Designing a minibinder against a Bacillota single-stranded DNA-binding protein

Target, the single-stranded DNA-binding protein or one domain of it: MNKVMLIGRICNDLKKKYIGDSTVVQVSLAVQRRFKNSKNEYDTDFVQCELWGHNADFLEKNFSKGDMVAFEGAIRNNNYEKDGVKHYSNKIVVESVYFTGSTLMKKKQ

Starting binder, the first baseline: DENRPASPEELIRLQAEIFAALRARKRNGGSPRLSPERDRAFEEFARTGTRAASRRLLRLLRQ

Structure prediction before any mutation:
Amino acid sequence: MNKVMLIGRICNDLKKKYIGDSTVVQVSLAVQRRFKNSKNEYDTDFVQCELWGHNADFLEKNFSKGDMVAFEGAIRNNNYEKDGVKHYSNKIVVESVYFTGSTLMKKKQ
Amino acid sequence: DENRPASPEELIRLQAEIFAALRARKRNGGSPRLSPERDRAFEEFARTGTRAASRRLLRLLRQ
């Protein structure tokens, strides 16, 4: 079982890229932790999400930076090598996108 | 008290209920994309994680 559920705000401008016949959109999703840290502050996790094909098209068409969105997806490897050093990382591959009710009028410009 | 932050275990259950409601709305022809009331309810739930915020959000999602 590999299932992730996220509710958060889009942190970046949504730019659709083409890889062969497929489309992809990359999203940094701001997810606030619900528990205060030792400094009595709420931390934010910036979750790296990736949408492909229909989901990428749908998100780019219907959402903007600052919108709240709900994602369901799965954790996937996002490993890379830079300057001979291996970096082990993860990303969320989004399988379903849900509207939350964010007002697009505040983002219309 | 329903106005206190929920325990981690309760939050997992509440989040599962919210996503079940989101899935049901999508199956039933979707939902209005613009809803200031629903946007505020999502923000309140995401910020507070209380049972009260969850119940308000679920009520709006099940309309």

All structures and outcomes here are computed rather than measured, with each substitution's effect inferred from the predicted interface.

What is the effect of Lys26Met + Phe45Trp on binding? Prediction: negative, so the baseline stays. In the binder's first helix, Met26 still rests against target Tyr98 but cannot make lysine's hydrogen bond to the backbone of target Val97. In the second helix, Trp45 keeps phenylalanine's contacts with target Ile7 and Arg34. The missing bond is a plausible cause, though the bulkier ring could contribute.

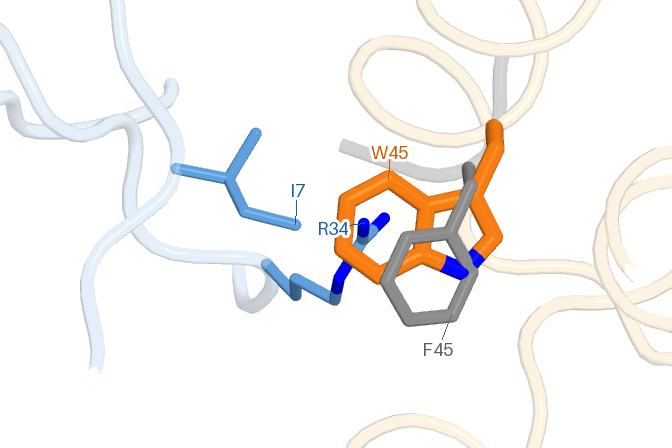
Phe45Trp beside target Ile7 and Arg34, with the old side chain gray, the new one orange and target residues blue. The close-ups each come from a single predicted structure, whose polar contacts are dashed; a bond that most other predictions lack is treated as absent in the text.

What is the call on Leu11Phe + Ser35Asn: keep, cut or indifferent? Prediction: indifferent; binding is flat and the baseline stays. Phe11, in the first helix, lies against target Arg34 as leucine does. In the loop between the helices, Asn35 only grazes target Gly101, losing serine's backbone hydrogen bond. New contacts from binder Pro5 and Ala6 may compensate.

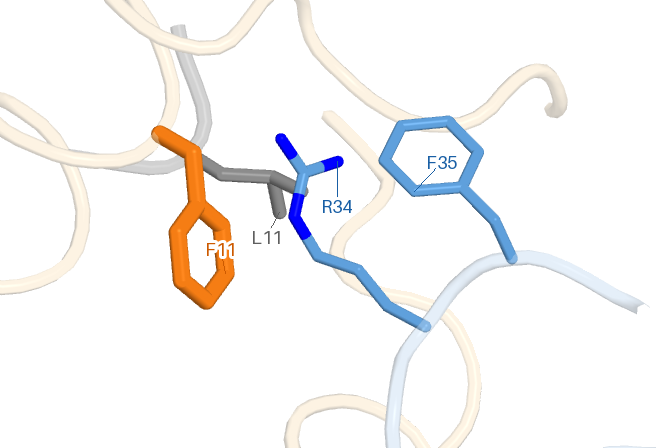
Leu11Phe near target Arg34 and Phe35.

How does Leu34Val + Ser35Asp rank against the baseline? Prediction: above it, so this design becomes the baseline. In the binder's loop, Leu34 packs against target Thr103, whereas the smaller Val34 only brushes that residue and Gly101. Asp35 keeps the backbone hydrogen bond to target Gly101. These contacts do not explain the gain, and neither substitution can be credited alone.

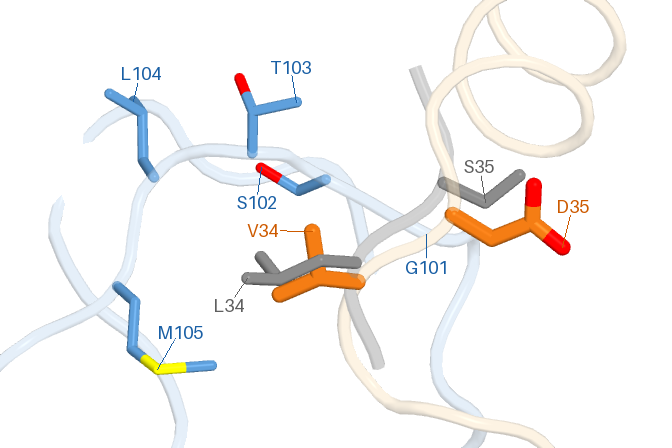
Leu34Val + Ser35Asp alongside target Gly101 to Met105.

Say we put Val34Leu + Arg38Lys into the binder: gain, loss or no real change? Prediction: no real change, and neither is carried forward. Leu34 touches target Gly101 and Thr103 as lightly as valine does. Lys38, in the second helix, still lies against target Thr100 but lacks arginine's hydrogen bond to its backbone, so that bond appears dispensable.

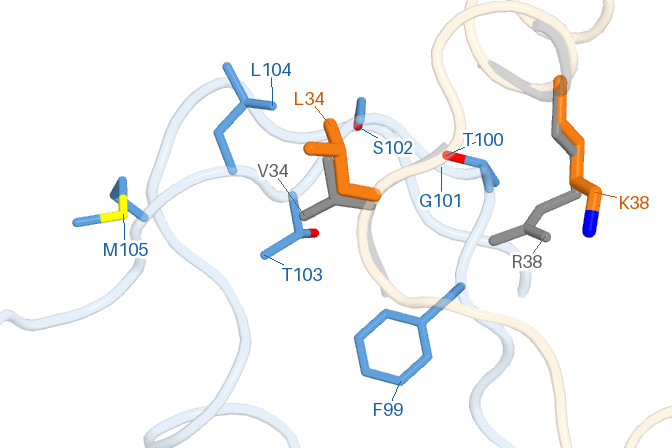
Val34Leu + Arg38Lys alongside target Phe99 to Met105.

What does Asp39Ser do to binding? Prediction: positive, giving a new baseline. This second-helix position keeps its backbone hydrogen bond to target Thr100 and its packing against target Gly101 and Ser102, while binder Glu43 gains contact with target Met68. Asp39 has no salt bridge in the preceding baseline, so a small, neutral side chain may fit this close approach more comfortably than an unpaired charge.

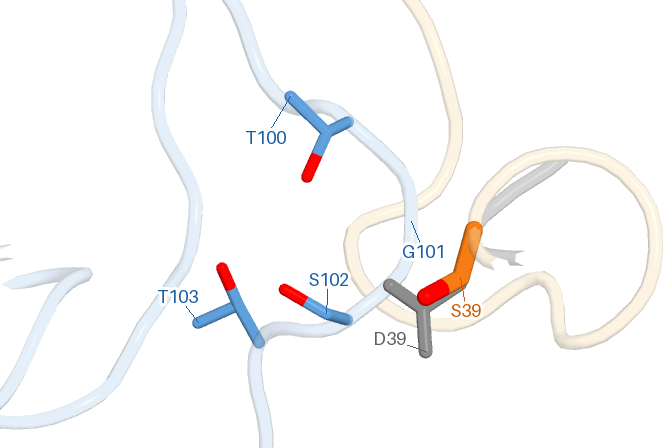
Asp39Ser beside target Thr100 to Thr103.

Keep, cut or indifferent on Gln15Val + Ala46Val? Prediction: keep; binding improves and the pair joins the baseline. Val15, in the first helix, gives up glutamine's hydrogen bond to the backbone of target Met5 but still packs against that residue. Val46, in the second, trades alanine's contacts with target Arg34 and Met68 for packing against target Ile7. Better nonpolar coverage of this strand may outweigh the lost bonds, though each valine's share is unknown.

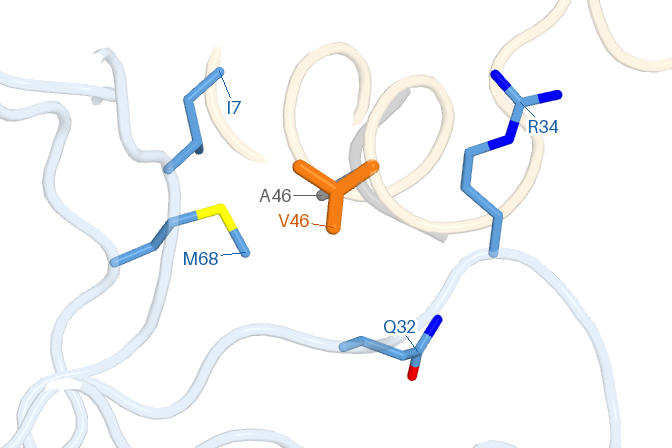
Ala46Val among target Ile7, Gln32, Arg34 and Met68.

Where does Glu43Asp rank relative to the baseline? Prediction: level with it, so Glu43 stays. The shorter acid, in the second helix, keeps the salt bridge to target Arg9 and loses contact with target Met68. Side-chain length and that extra contact seem to matter little here.

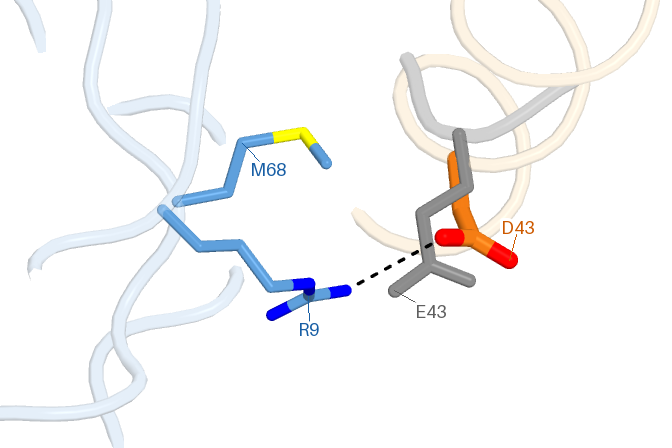
Glu43Asp near target Arg9 and Met68.

Suppose the binder carries Phe19Leu + Lys26Ile: gain, loss or no real change? Prediction: a large loss, leaving the baseline as it is. From the first helix, Phe19 spreads across target Met5, Ile7, Ala70, Glu72 and Tyr98, but leucine no longer reaches Ile7 or Ala70. Ile26 stays against target Tyr98 without bonding to the target's Val97 backbone. Both changes could cost something, and the result echoes the earlier removal of Lys26.

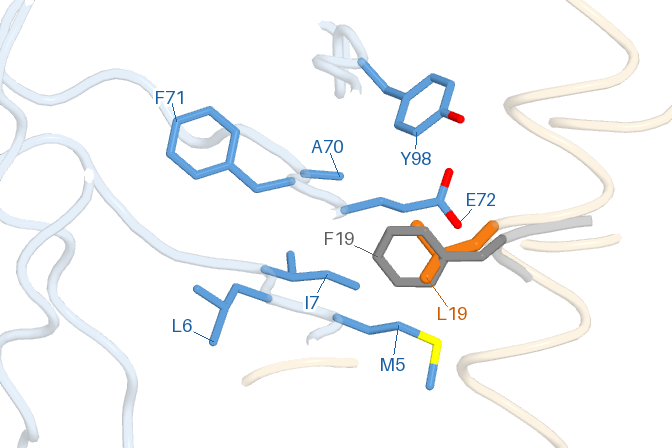
Phe19Leu over target Met5, Ile7, Ala70, Glu72 and Tyr98.

What verdict describes the effect of Arg38Ala on binding? Prediction: neutral, and the baseline keeps Arg38. Arginine leans on target Thr100, whereas alanine hardly reaches it. Since nothing else is substituted, the long, charged side chain appears to add little.

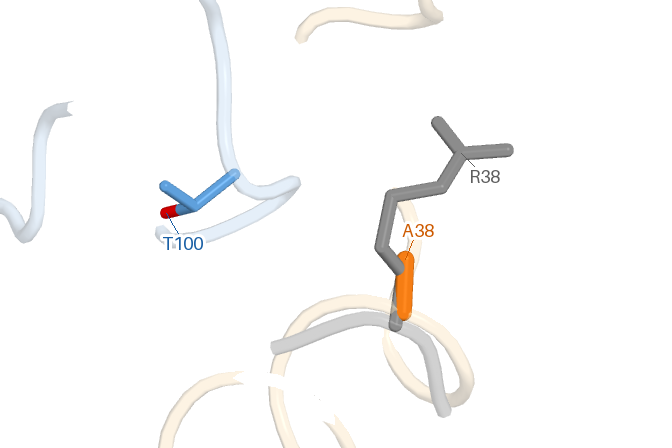
Arg38Ala beside target Thr100.

What is the call on Leu22Val + Val34Met: keep, cut or indifferent? Prediction: cut; binding worsens sharply. Val22, in the first helix, still meets target Tyr98, while Met34 keeps target Leu104 but loses target Thr103. Binder Ser39 also loses its backbone bond to target Thr100. A poorer fit against the tyrosine or a disturbed loop could be responsible.

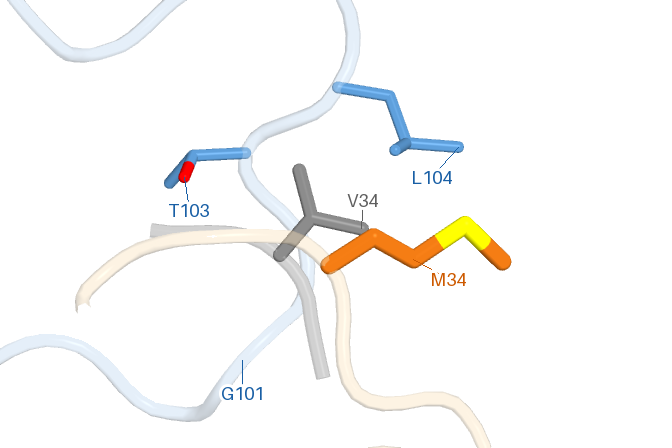
Val34Met near target Gly101, Thr103 and Leu104.

How does Arg38Pro + Ser39Thr rank against the baseline? Prediction: below it, so both are dropped. Pro38 makes only glancing contact with target Thr100 and Gly101. Thr39 adds a hydrogen bond to the target's Thr100 backbone but loses serine's packing against target Gly101 and Ser102, and binder Asp35 loses its bond to Gly101. Because alanine is tolerated at 38, proline's rigid backbone or threonine's branching is a likelier cause than the absence of arginine.

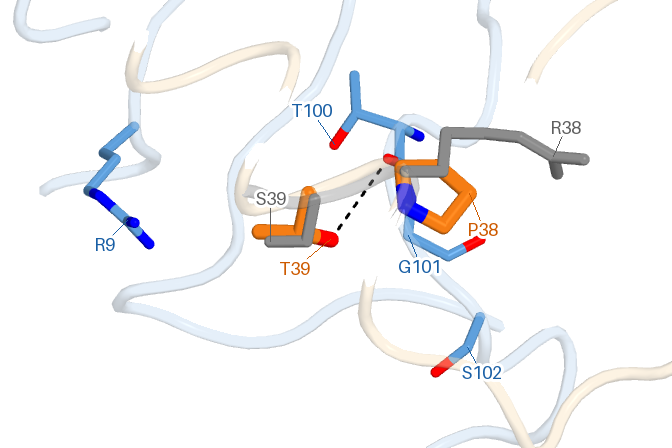
Arg38Pro + Ser39Thr near target Arg9, Thr100, Gly101 and Ser102.

Say we introduce Phe42Leu + Phe45Glu: gain, loss or no real change? Prediction: a large loss, so the baseline stands. Both second-helix rings pack against target Ile7, and neither replacement does. Leu42 keeps target Thr100 and picks up target Met68, while Glu45 forms a salt bridge with target Arg34. The new charge pair apparently cannot repay the lost hydrophobic packing.

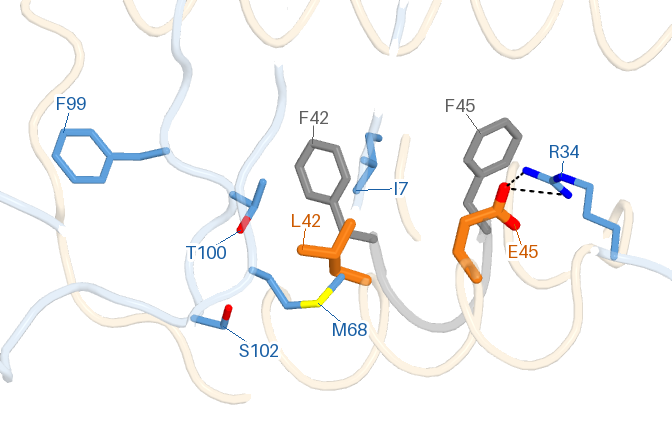
Phe42Leu + Phe45Glu among target Ile7, Arg34, Met68 and Thr100.

How does Leu22Ala + Arg38Ala affect binding? Prediction: negative, strongly so, and the pair is discarded. Ala22 still touches target Tyr98, Ala38 has no lasting target contact, and binder Val15 loses target Met5. Arg38Ala alone is neutral, which points to Leu22Ala. A methyl group probably fills too little of the space beside the tyrosine.

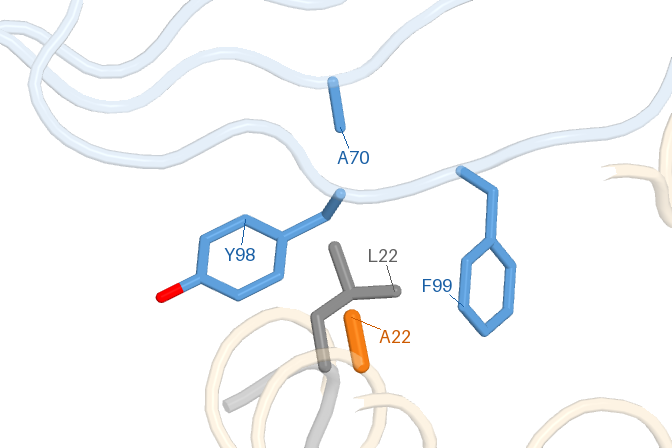
Leu22Ala near target Ala70, Tyr98 and Phe99.

Keep, cut or indifferent on Leu11Lys + Phe42Thr? Prediction: cut; binding worsens. Lys11 replaces leucine's packing against target Arg34 with a positive charge close to that arginine's own. Thr42, like leucine earlier, touches target Met68 and Thr100 but misses target Ile7. Repulsion, lost packing or both may outweigh the backbone hydrogen bonds gained elsewhere.

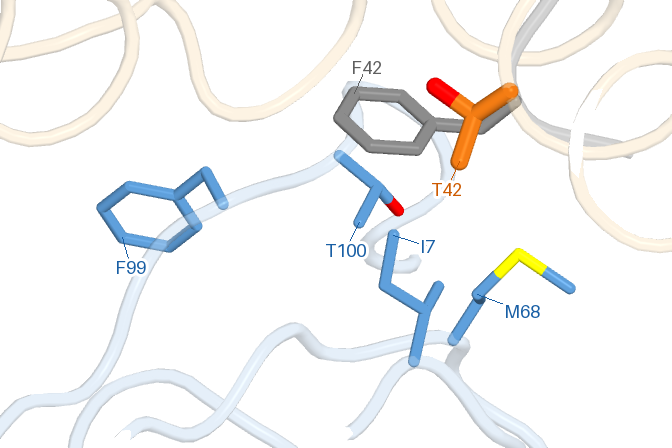
Phe42Thr among target Ile7, Met68, Phe99 and Thr100.

Where does Phe19His + Leu22Met rank relative to the baseline? Prediction: far below it, and neither is kept. His19 holds on to target Met5 and Glu72 but loses target Ile7, Ala70 and Tyr98. Met22 keeps target Tyr98 and also reaches Ala70. A smaller, more polar ring seems poorly suited to this largely nonpolar patch, although methionine's part cannot be separated out.

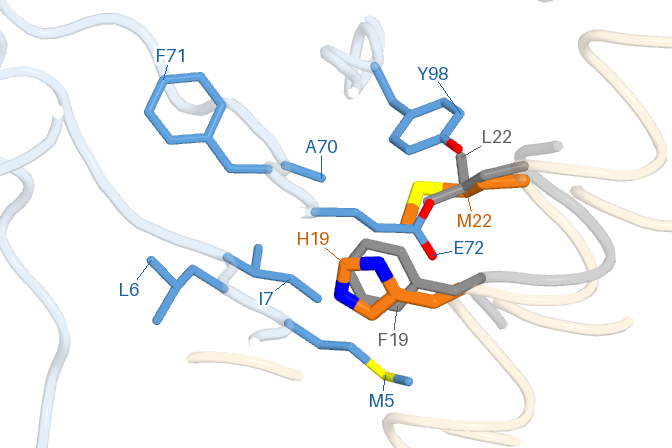
Phe19His + Leu22Met over target Met5, Ile7, Ala70, Glu72 and Tyr98.

Suppose we make Leu22Arg + Arg38Lys: gain, loss or no real change? Prediction: a large loss, so the baseline is unchanged. The binder can no longer be placed reliably on the target, leaving the new contacts unknown. Lys38 is tolerated in an earlier design, so the likelier problem is a long, charged arginine where leucine packs against target Tyr98.

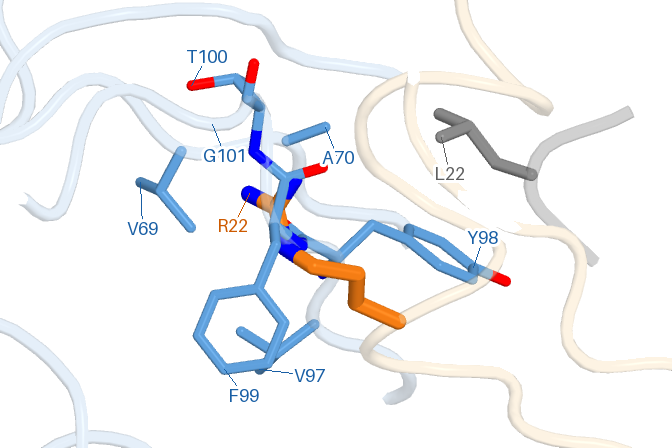
Leu22Arg, laid onto the baseline's pose, near target Ala70, Val97, Tyr98 and Phe99.

The best design overall carries Gln15Val + Leu34Val + Ser35Asp + Asp39Ser + Ala46Val. Its modelled interface is confident, and it is predicted to bind far better than the starting binder.

Its sequence: DENRPASPEELIRLVAEIFAALRARKRNGGSPRVDPERSRAFEEFVRTGTRAASRRLLRLLRQ

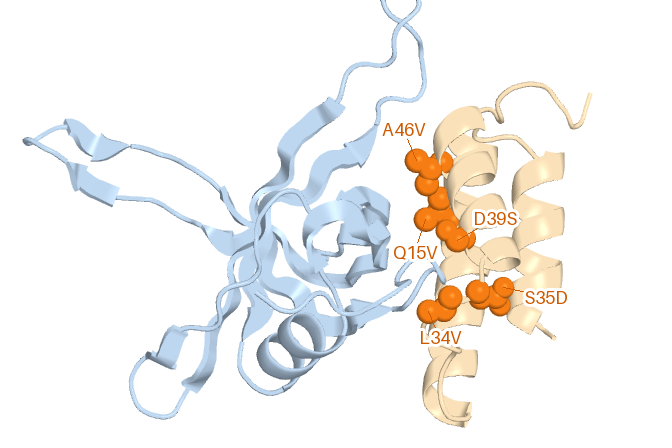
The whole final complex, with the target pale blue, the binder pale orange and side chains that differ from the start as orange spheres.

The predictions favor, above all, nonpolar coverage of the target's strands around Met5, Ile7, Ala70 and Tyr98. On the binder, that means phenylalanine at 19, leucine at 22, aromatic rings at 42 and 45, and the valine pair at 15 and 46. Designs with smaller or more polar residues at 19, 42 or 45 all fare worse, as does every design replacing Leu22, though each carries a second substitution.

Around this core, the predictions favor Lys26 for its hydrogen bond to target Val97, and a small, neutral Ser39 against the target's Thr100 to Ser102. The binder's loop does well with Val34 and Asp35, the latter bonding to target Gly101 through its backbone. Either acid at 43 pairs with target Arg9, and position 38 accepts arginine, lysine or alanine.

The changes to avoid, as far as the paired substitutions allow a judgment, are a charge at 22, a positive residue at 11 beside target Arg34, proline at 38 together with threonine at 39, and giving up packing on target Ile7 in exchange for a salt bridge.